# Fitting a nanobody to an RloB domain-containing protein

The site on this RloB domain-containing protein poses a problem of mixed chemistry. Its helices place acidic and basic side chains side by side, so a charge that suits one neighbour may repel the next. Nearby lie hydrophobic side chains and loop backbone, which a binder must cover without stranding polar groups away from water.

Target sequence: MAKRKPTNKYYFSVEGETEQWYLKWLQDLINNMEQSVCKVSIDCPVKKNPLKHAKSLTVTKKIEVYHFFDYESDDPVHVQGFQTVMDNMKKAEQLGKQIKYKSGYSNFTFDLWIILHMADCNAPYVHRKHYLIPINKFFGEKFENMDEYKHEENYKRCLNKMNLTNVIDAIERARNIMKKNQENGCIMHQYKGYQYYKENPALSAWEAIEKILSDCKLL

Starting nanobody sequence: QVQLQESGGGLVQAGGSLRLSCAASEHTDSLRALGWFRQAPGKEREFVAAILPRYDTTYYADSVKGRFTISRDNAKRTQYLQMSSLKPEDTAVYYCAALKGVLGRRLPEVYDYWGQGTQVTVSS

Predicted starting complex, target first:
Amino acid sequence: MAKRKPTNKYYFSVEGETEQWYLKWLQDLINNMEQSVCKVSIDCPVKKNPLKHAKSLTVTKKIEVYHFFDYESDDPVHVQGFQTVMDNMKKAEQLGKQIKYKSGYSNFTFDLWIILHMADCNAPYVHRKHYLIPINKFFGEKFENMDEYKHEENYKRCLNKMNLTNVIDAIERARNIMKKNQENGCIMHQYKGYQYYKENPALSAWEAIEKILSDCKLL
Amino acid sequence: QVQLQESGGGLVQAGGSLRLSCAASEHTDSLRALGWFRQAPGKEREFVAAILPRYDTTYYADSVKGRFTISRDNAKRTQYLQMSSLKPEDTAVYYCAALKGVLGRRLPEVYDYWGQGTQVTVSS
Repeated sequence: MAKRKPTNKYYFSVEGETEQWYLKWLQDLINNMEQSVCKVSIDCPVKKNPLKHAKSLTVTKKIEVYHFFDYESDDPVHVQGFQTVMDNMKKAEQLGKQIKYKSGYSNFTFDLWIILHMADCNAPYVHRKHYLIPINKFFGEKFENMDEYKHEENYKRCLNKMNLTNVIDAIERARNIMKKNQENGCIMHQYKGYQYYKENPALSAWEAIEKILSDCKLL
Repeated sequence: QVQLQESGGGLVQAGGSLRLSCAASEHTDSLRALGWFRQAPGKEREFVAAILPRYDTTYYADSVKGRFTISRDNAKRTQYLQMSSLKPEDTAVYYCAALKGVLGRRLPEVYDYWGQGTQVTVSS
């Protein structure tokens, strides 16, 4: 007789459908694991503005929401966009709805997180197209560009070639990236209580994934 | 087949320090995690700390964080648990363990190899 598992709910706001497809894939992966002590329910709408997202939420108890977004470059336009997202995250916390908004950034793209499922990434890629080579190699695909890879059918097919070992390896690789940044003396920048490295690679998106797996005792 | 042997347990006064060692019969670089667990009388075995050989990443139970440090010396095939600021509630038999698999490094039931245990007693 299968044991009934409690369901834990997790909240995200993401900036693109690929992040959403990833999180839904992760939900299905965990919920199919006998070893997990929990079922997970991941709420991950595409909402580029955390403040607008928070205003639309009905919150009955304190929740944490992770926002997945990119530190795209040191270009002032990109830096302003990154800071605007953090401004809206802070404003969302000030709505009086018991929301804690947490940063799930990637430098310089969520594709870094996907690469970490398959390999170490110790040197910066300077363009999105450079991720295509390891993606084609790992998934056994022949995509001509990243846009083709990110079509729904193709992206989901690739996700389904991964398993929980890949996710756990990605977390370990991400943690090591952040450890190396600290050891190398990189400056941890602060903006309205949110911390980040401007160095590529760097990311905090993995922290949300680690929390989910830890709560399920898969770590 | 890995054999593990703990040493360094004993009696210590509250606030004191103790270092546990765990010698392995073989190199452990291919293992996923090297861990320490403890079991107090009347309680279940609980996670204390782990070190992952891949990057020497460390993890700690909340109750020991900031007071205990796990480390390893690969050349000596030995892992260590440095315990500081010891409290009477740290009194337990301490076990070193090794995990081959990916899942559940905080769960004693998934660990593949175990030492015999060493007693740590913290007096008030």

Numbering is sequential along each chain and follows no antibody scheme. Nothing here is measured experimentally; all structures and binding outcomes are computed predictions.

Initially, the binder's first two binding loops, CDR1 and CDR2, face a charged helix carrying target Asp169, Glu172, Arg173 and Arg175. Its third loop, CDR3, meets target Leu164, Ile168, Leu218 and Leu219. This nanobody begins as the best design so far.

## 1. L52R+T57D+R106Q

The L52R+T57D+R106Q variant is compared with the starting design, and its predicted binding is far worse. Originally, binder Leu52 rests against target Glu172 and binder Thr57 against target Arg175, while binder Arg106 grazes target Leu219. The new charges look complementary, but the variant cannot be placed reliably. Perhaps removing water from them costs more than pairing repays.

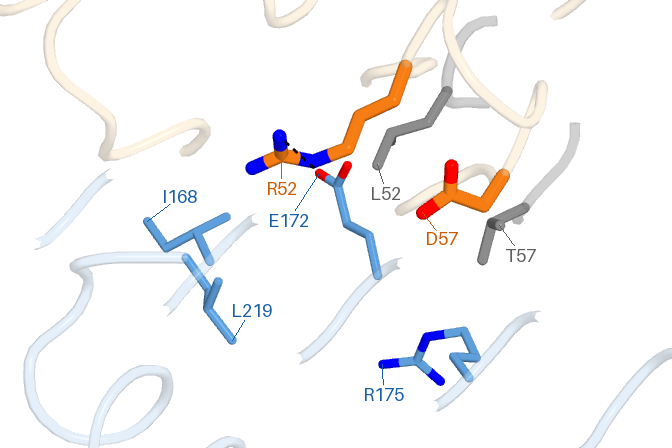
L52R and T57D, with old side chains in gray and new ones in orange, near target Glu172 and Arg175 in blue. In every panel, a dashed line is a polar contact in that particular model; the discussion ignores those that don't recur across predictions.

## 2. R32Q+L52F+Y59F

R32Q+L52F+Y59F, applied to the starting design, yields a much looser predicted binder. Glutamine cannot reproduce binder Arg32's salt bridges to target Asp169 and Glu172, and phenylalanine lacks the hydroxyl with which binder Tyr59 bonds to target Arg175. Binder position 52 also grows bulkier. With no dependable model of the complex, these possible causes remain entangled.

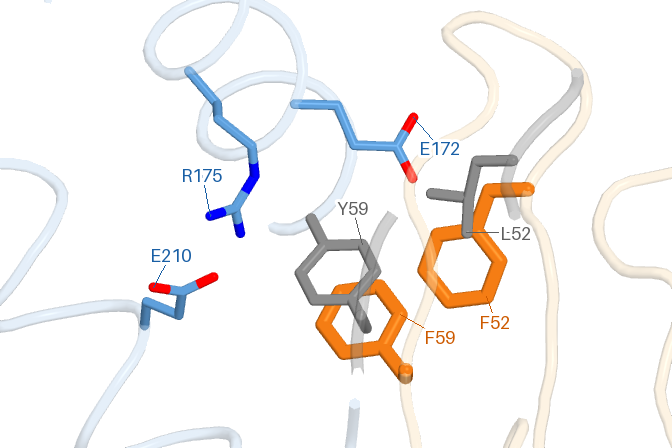
Y59F and L52F near target Glu172, Arg175 and Glu210.

## 3. R32H+R54K+G104Y

The R32H+R54K+G104Y variant is expected to lose much of its affinity. Both replaced arginines form salt bridges with target Asp169, and binder Gly104 shares a backbone hydrogen bond with target Leu218. Disturbing all three loops together may explain why no trustworthy bound arrangement emerges.

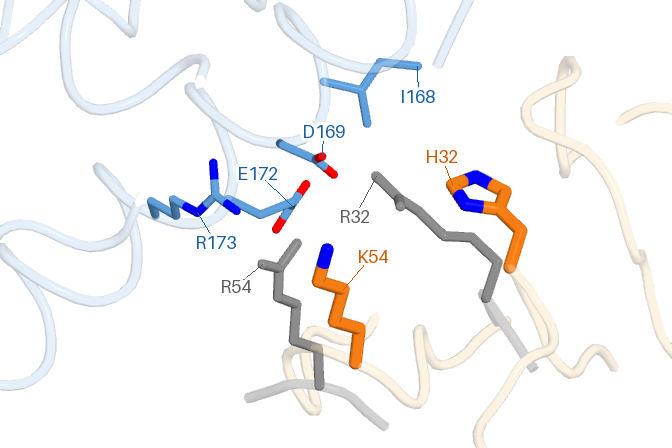
R54K and R32H near target Asp169, Glu172 and Arg173.

## 4. G104F+R105Y

With G104F+R105Y present, the binder's modelled hold loosens sharply. Two rings replace binder Gly104 and Arg105, which meet target Leu218 and Leu219. Aromatic groups often suit leucines, but these may crowd a close backbone approach. The variant's placement is too uncertain to confirm this, and the starting design stays.

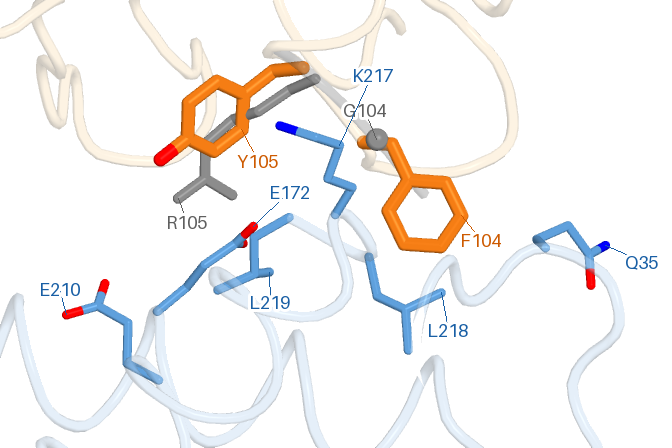
G104F and R105Y, laid onto the earlier design's pose, near target Lys217, Leu218 and Leu219.

## 5. L103I+R105L

For L103I+R105L, the computation gives tighter binding. Binder Leu103 touches target Gln35, Leu164 and Leu218, whereas isoleucine sits against target Met33 and Leu164. Binder Leu105 keeps the contact with target Leu219, plausibly a better match now that both partners are nonpolar.

Neighbouring contacts shift too. Binder Tyr59 leaves target Arg175 to hydrogen-bond with target Glu210 and lean on target Leu219, whose backbone gains a bond from binder Arg106. Binder Val102 loses contact with target Thr165. Neither mutation can be credited alone, and both carry forward.

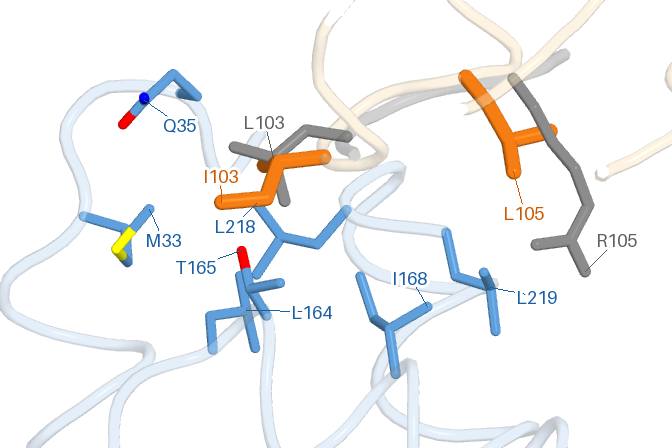
L103I and R105L near target Met33, Leu164, Leu218 and Leu219.

## 6. T57Y+Y59D+I103M

Following T57Y+Y59D+I103M, the nanobody is predicted to bind far less tightly than design 5. There, binder Thr57 and Tyr59 hydrogen-bond to target Glu172 and Glu210, respectively. Aspartate might repel the latter glutamate, while tyrosine and methionine may fit poorly in spaces held by compact, branched side chains. No reliable structure is available to check either idea.

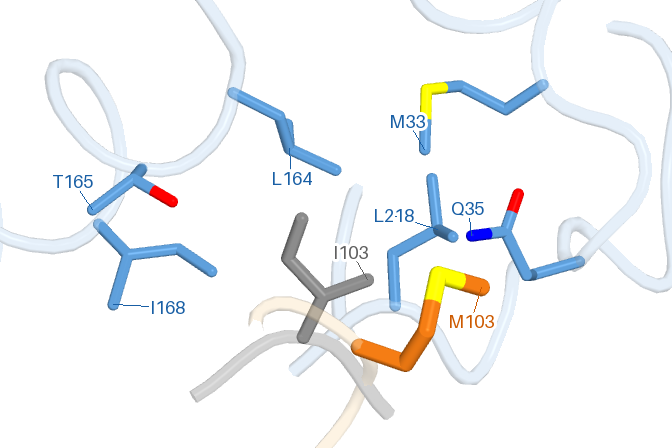
I103M, laid onto the earlier design's pose, near target Met33, Leu164 and Ile168.

## 7. R32L+I103S

Set against the best design so far, R32L+I103S is predicted to bind far worse. Leucine cannot form binder Arg32's salt bridges, and serine offers little of the nonpolar surface that binder Ile103 presents to target Met33 and Leu164. Either loss could matter, but the new contacts are unresolved.

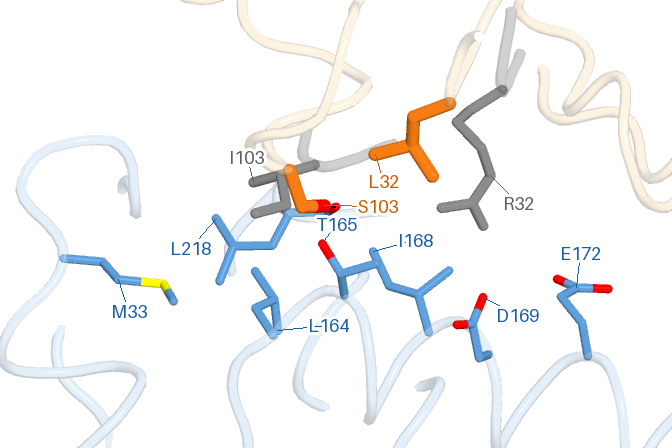
I103S and R32L near target Met33, Leu164, Asp169 and Glu172.

## 8. R32K+R106K

R32K+R106K yields a binder predicted to be about equivalent to the best design so far. Binder Lys32 makes no lasting contact, so both salt bridges disappear. Binder Lys106 still touches target Leu219 but loses the hydrogen bond to its backbone. Meanwhile, binder Tyr55 gains a backbone hydrogen bond to target Glu172. Either that gain compensates or the lost bonds are worth little, as is common for polar contacts exposed to water. Design 5 is retained.

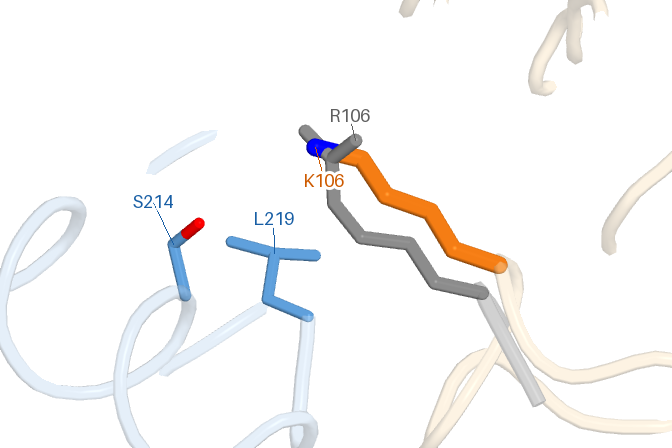
R106K near target Ser214 and Leu219.

## 9. R32K+I103F+R106I

The R32K+I103F+R106I variant is expected to suffer a large loss of affinity, and its bound position is uncertain. Since design 8 tolerates R32K, suspicion falls on the other mutations. Phenylalanine may be too bulky beside target Met33 and Leu164, and isoleucine cannot replace binder Arg106's side-chain bond to target Leu219.

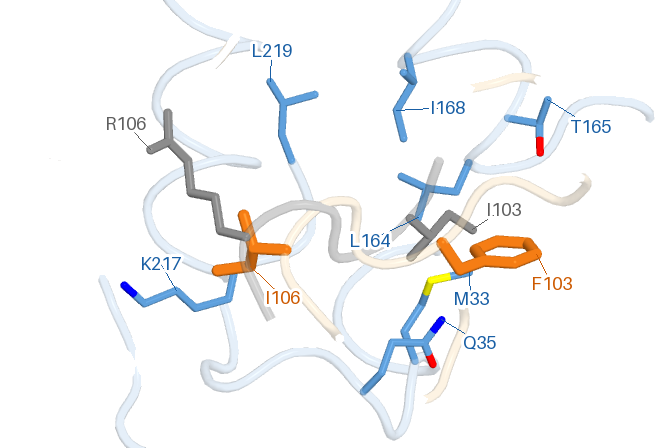
I103F and R106I near target Met33, Leu164 and Leu219.

## 10. Y55K+T57I+L105I

With Y55K+T57I+L105I, the predicted hold on the target becomes much looser. Binder Tyr55 hydrogen-bonds to target Asp120 and lies across target Glu172, Arg173 and Asn176, a double role that flexible lysine probably cannot fill. The isoleucines also change the shapes offered to target Arg175 and Leu219. Lacking a credible complex, the cause stays open.

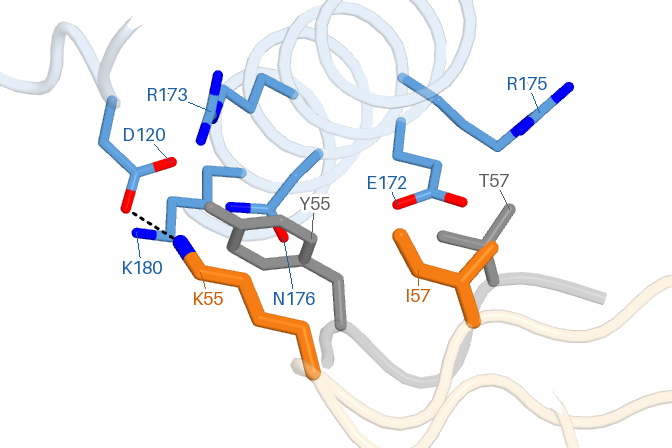
Y55K and T57I near target Asp120, Glu172, Arg175 and Asn176.

## 11. P53T+T57V+L107E

Computed binding for P53T+T57V+L107E is tighter. Binder Thr53 brushes target Glu172, where proline has no persistent contact. Binder Val57 trades threonine's hydrogen bond to that glutamate for packing against it, and still touches target Arg175. Binder Glu107, like leucine before it, lies against target Lys217 without a salt bridge.

Binder Arg54 and Tyr55 both gain backbone hydrogen bonds to target Glu172, and the arginine now packs against it, suggesting that CDR2 settles more snugly. All three mutations carry forward.

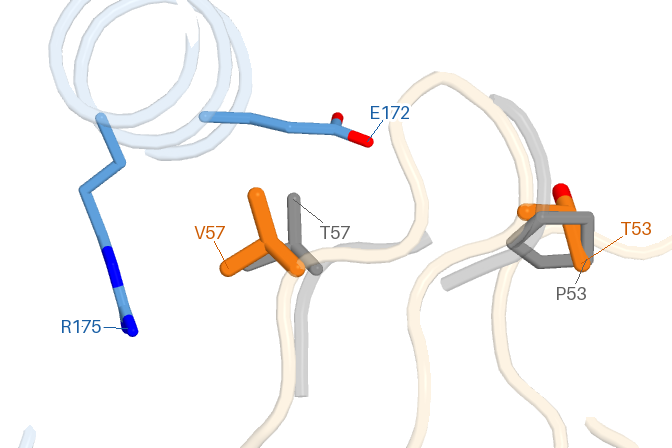
T57V and P53T near target Glu172 and Arg175.

## 12. R54L+G104F+L105F

Following R54L+G104F+L105F, the nanobody is predicted to bind less tightly than design 11. Binder Leu54 touches target Asp169, Glu172 and Arg173 but forfeits arginine's salt bridges. Binder Phe104 exchanges glycine's backbone bond for packing against target Met33, Gln35 and Leu218, while binder Phe105 stays on target Leu219.

Elsewhere, binder Thr58 loses its backbone bond to target Arg175, and binder Arg106 approaches the like charge of target Lys217. A ring can therefore fit at binder position 104, but the added packing apparently fails to repay the polar losses.

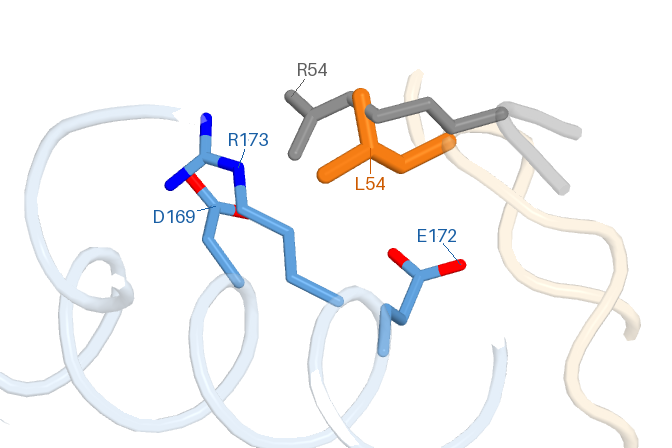
R54L near target Asp169, Glu172 and Arg173.

## 13. V57E+Y59F+G104F

Compared with the best design so far, V57E+Y59F+G104F has far worse predicted binding. Replacing binder Val57 would put an acid beside target Glu172, and binder Tyr59 loses the hydroxyl that bonds to target Glu210. Binder Gly104's backbone bond is again at risk. These remain inferences, since the variant finds no convincing placement.

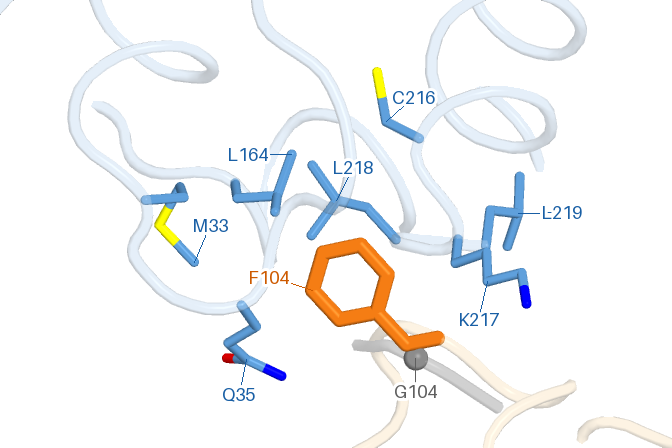
G104F, laid onto the earlier design's pose, near target Met33, Gln35 and Leu218.

## 14. A33V+L52M+E107R

A33V+L52M+E107R, applied to design 11, yields a tighter predicted binder. Binder Arg107 keeps the packing against target Lys217 and adds hydrogen bonds to the backbones of target Gln35 and Lys217. Arginine beside lysine looks unfavorable, but its long side chain can reach backbone carbonyls.

Binder Met52 preserves the contact with target Glu172, and binder Val102 regains target Thr165. Binder Val33, like alanine, makes no stable target contact. The new bonds are a plausible explanation, though no mutation is isolated. All three carry forward.

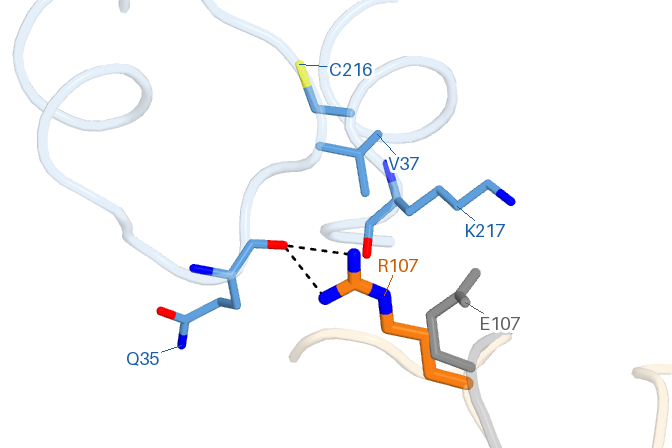
E107R near target Gln35, Val37, Cys216 and Lys217.

## 15. R54N+I103L+L105A

The R54N+I103L+L105A variant is expected to lose substantial affinity relative to design 14. Binder Asn54 only skims target Glu172, giving up both salt bridges, and binder Ala105 scarcely reaches target Leu219. Binder Thr58 also loses its backbone bond to target Arg175. Binder Leu103 keeps target Leu164 and adds target Ile168, so the two shortened side chains are the likelier causes.

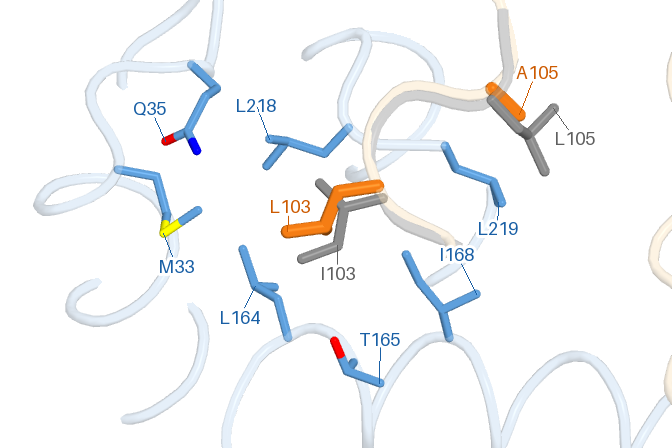
I103L and L105A near target Leu164, Ile168 and Leu219.

## What this target wants from a binder

Design 14 is the best overall, with far better predicted binding than the start, from which it differs by A33V+L52M+P53T+T57V+L103I+R105L+L107R.

Final sequence: QVQLQESGGGLVQAGGSLRLSCAASEHTDSLRVLGWFRQAPGKEREFVAAIMTRYDVTYYADSVKGRFTISRDNAKRTQYLQMSSLKPEDTAVYYCAALKGVIGLRRPEVYDYWGQGTQVTVSS

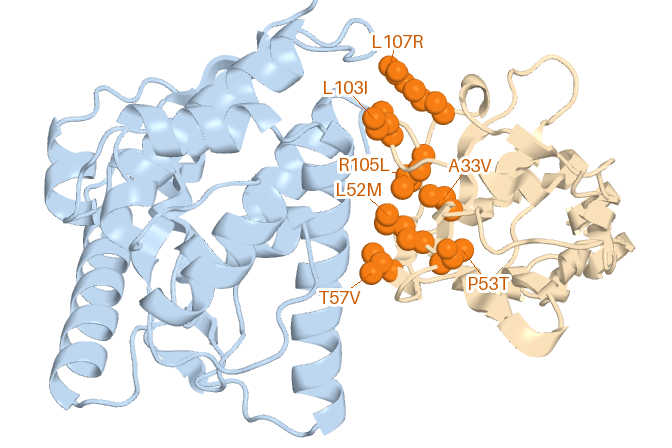
The final complex, with the target pale blue, the binder pale orange and side chains that differ from the start as orange spheres.

Along the charged helix, the predictions favor binder Arg54 pairing with target Asp169 and Glu172. Binder Arg32 joins it, although lysine seems tolerated there. They also favor tyrosines at binder positions 55 and 59, combining packing with hydrogen bonds, and uncharged, nonaromatic side chains at 52 and 57.

In CDR3, they favor aliphatic binder Val102, Ile103 and Leu105 against the hydrophobic patch, with binder Gly104, Arg106 and Arg107 bonding to target backbone.

Although mutations are only tested in groups, the predictions argue against charges at binder positions 52 and 57, replacing Arg54 or either tyrosine, shrinking 103 or 105, and placing aromatic rings at 103 to 105.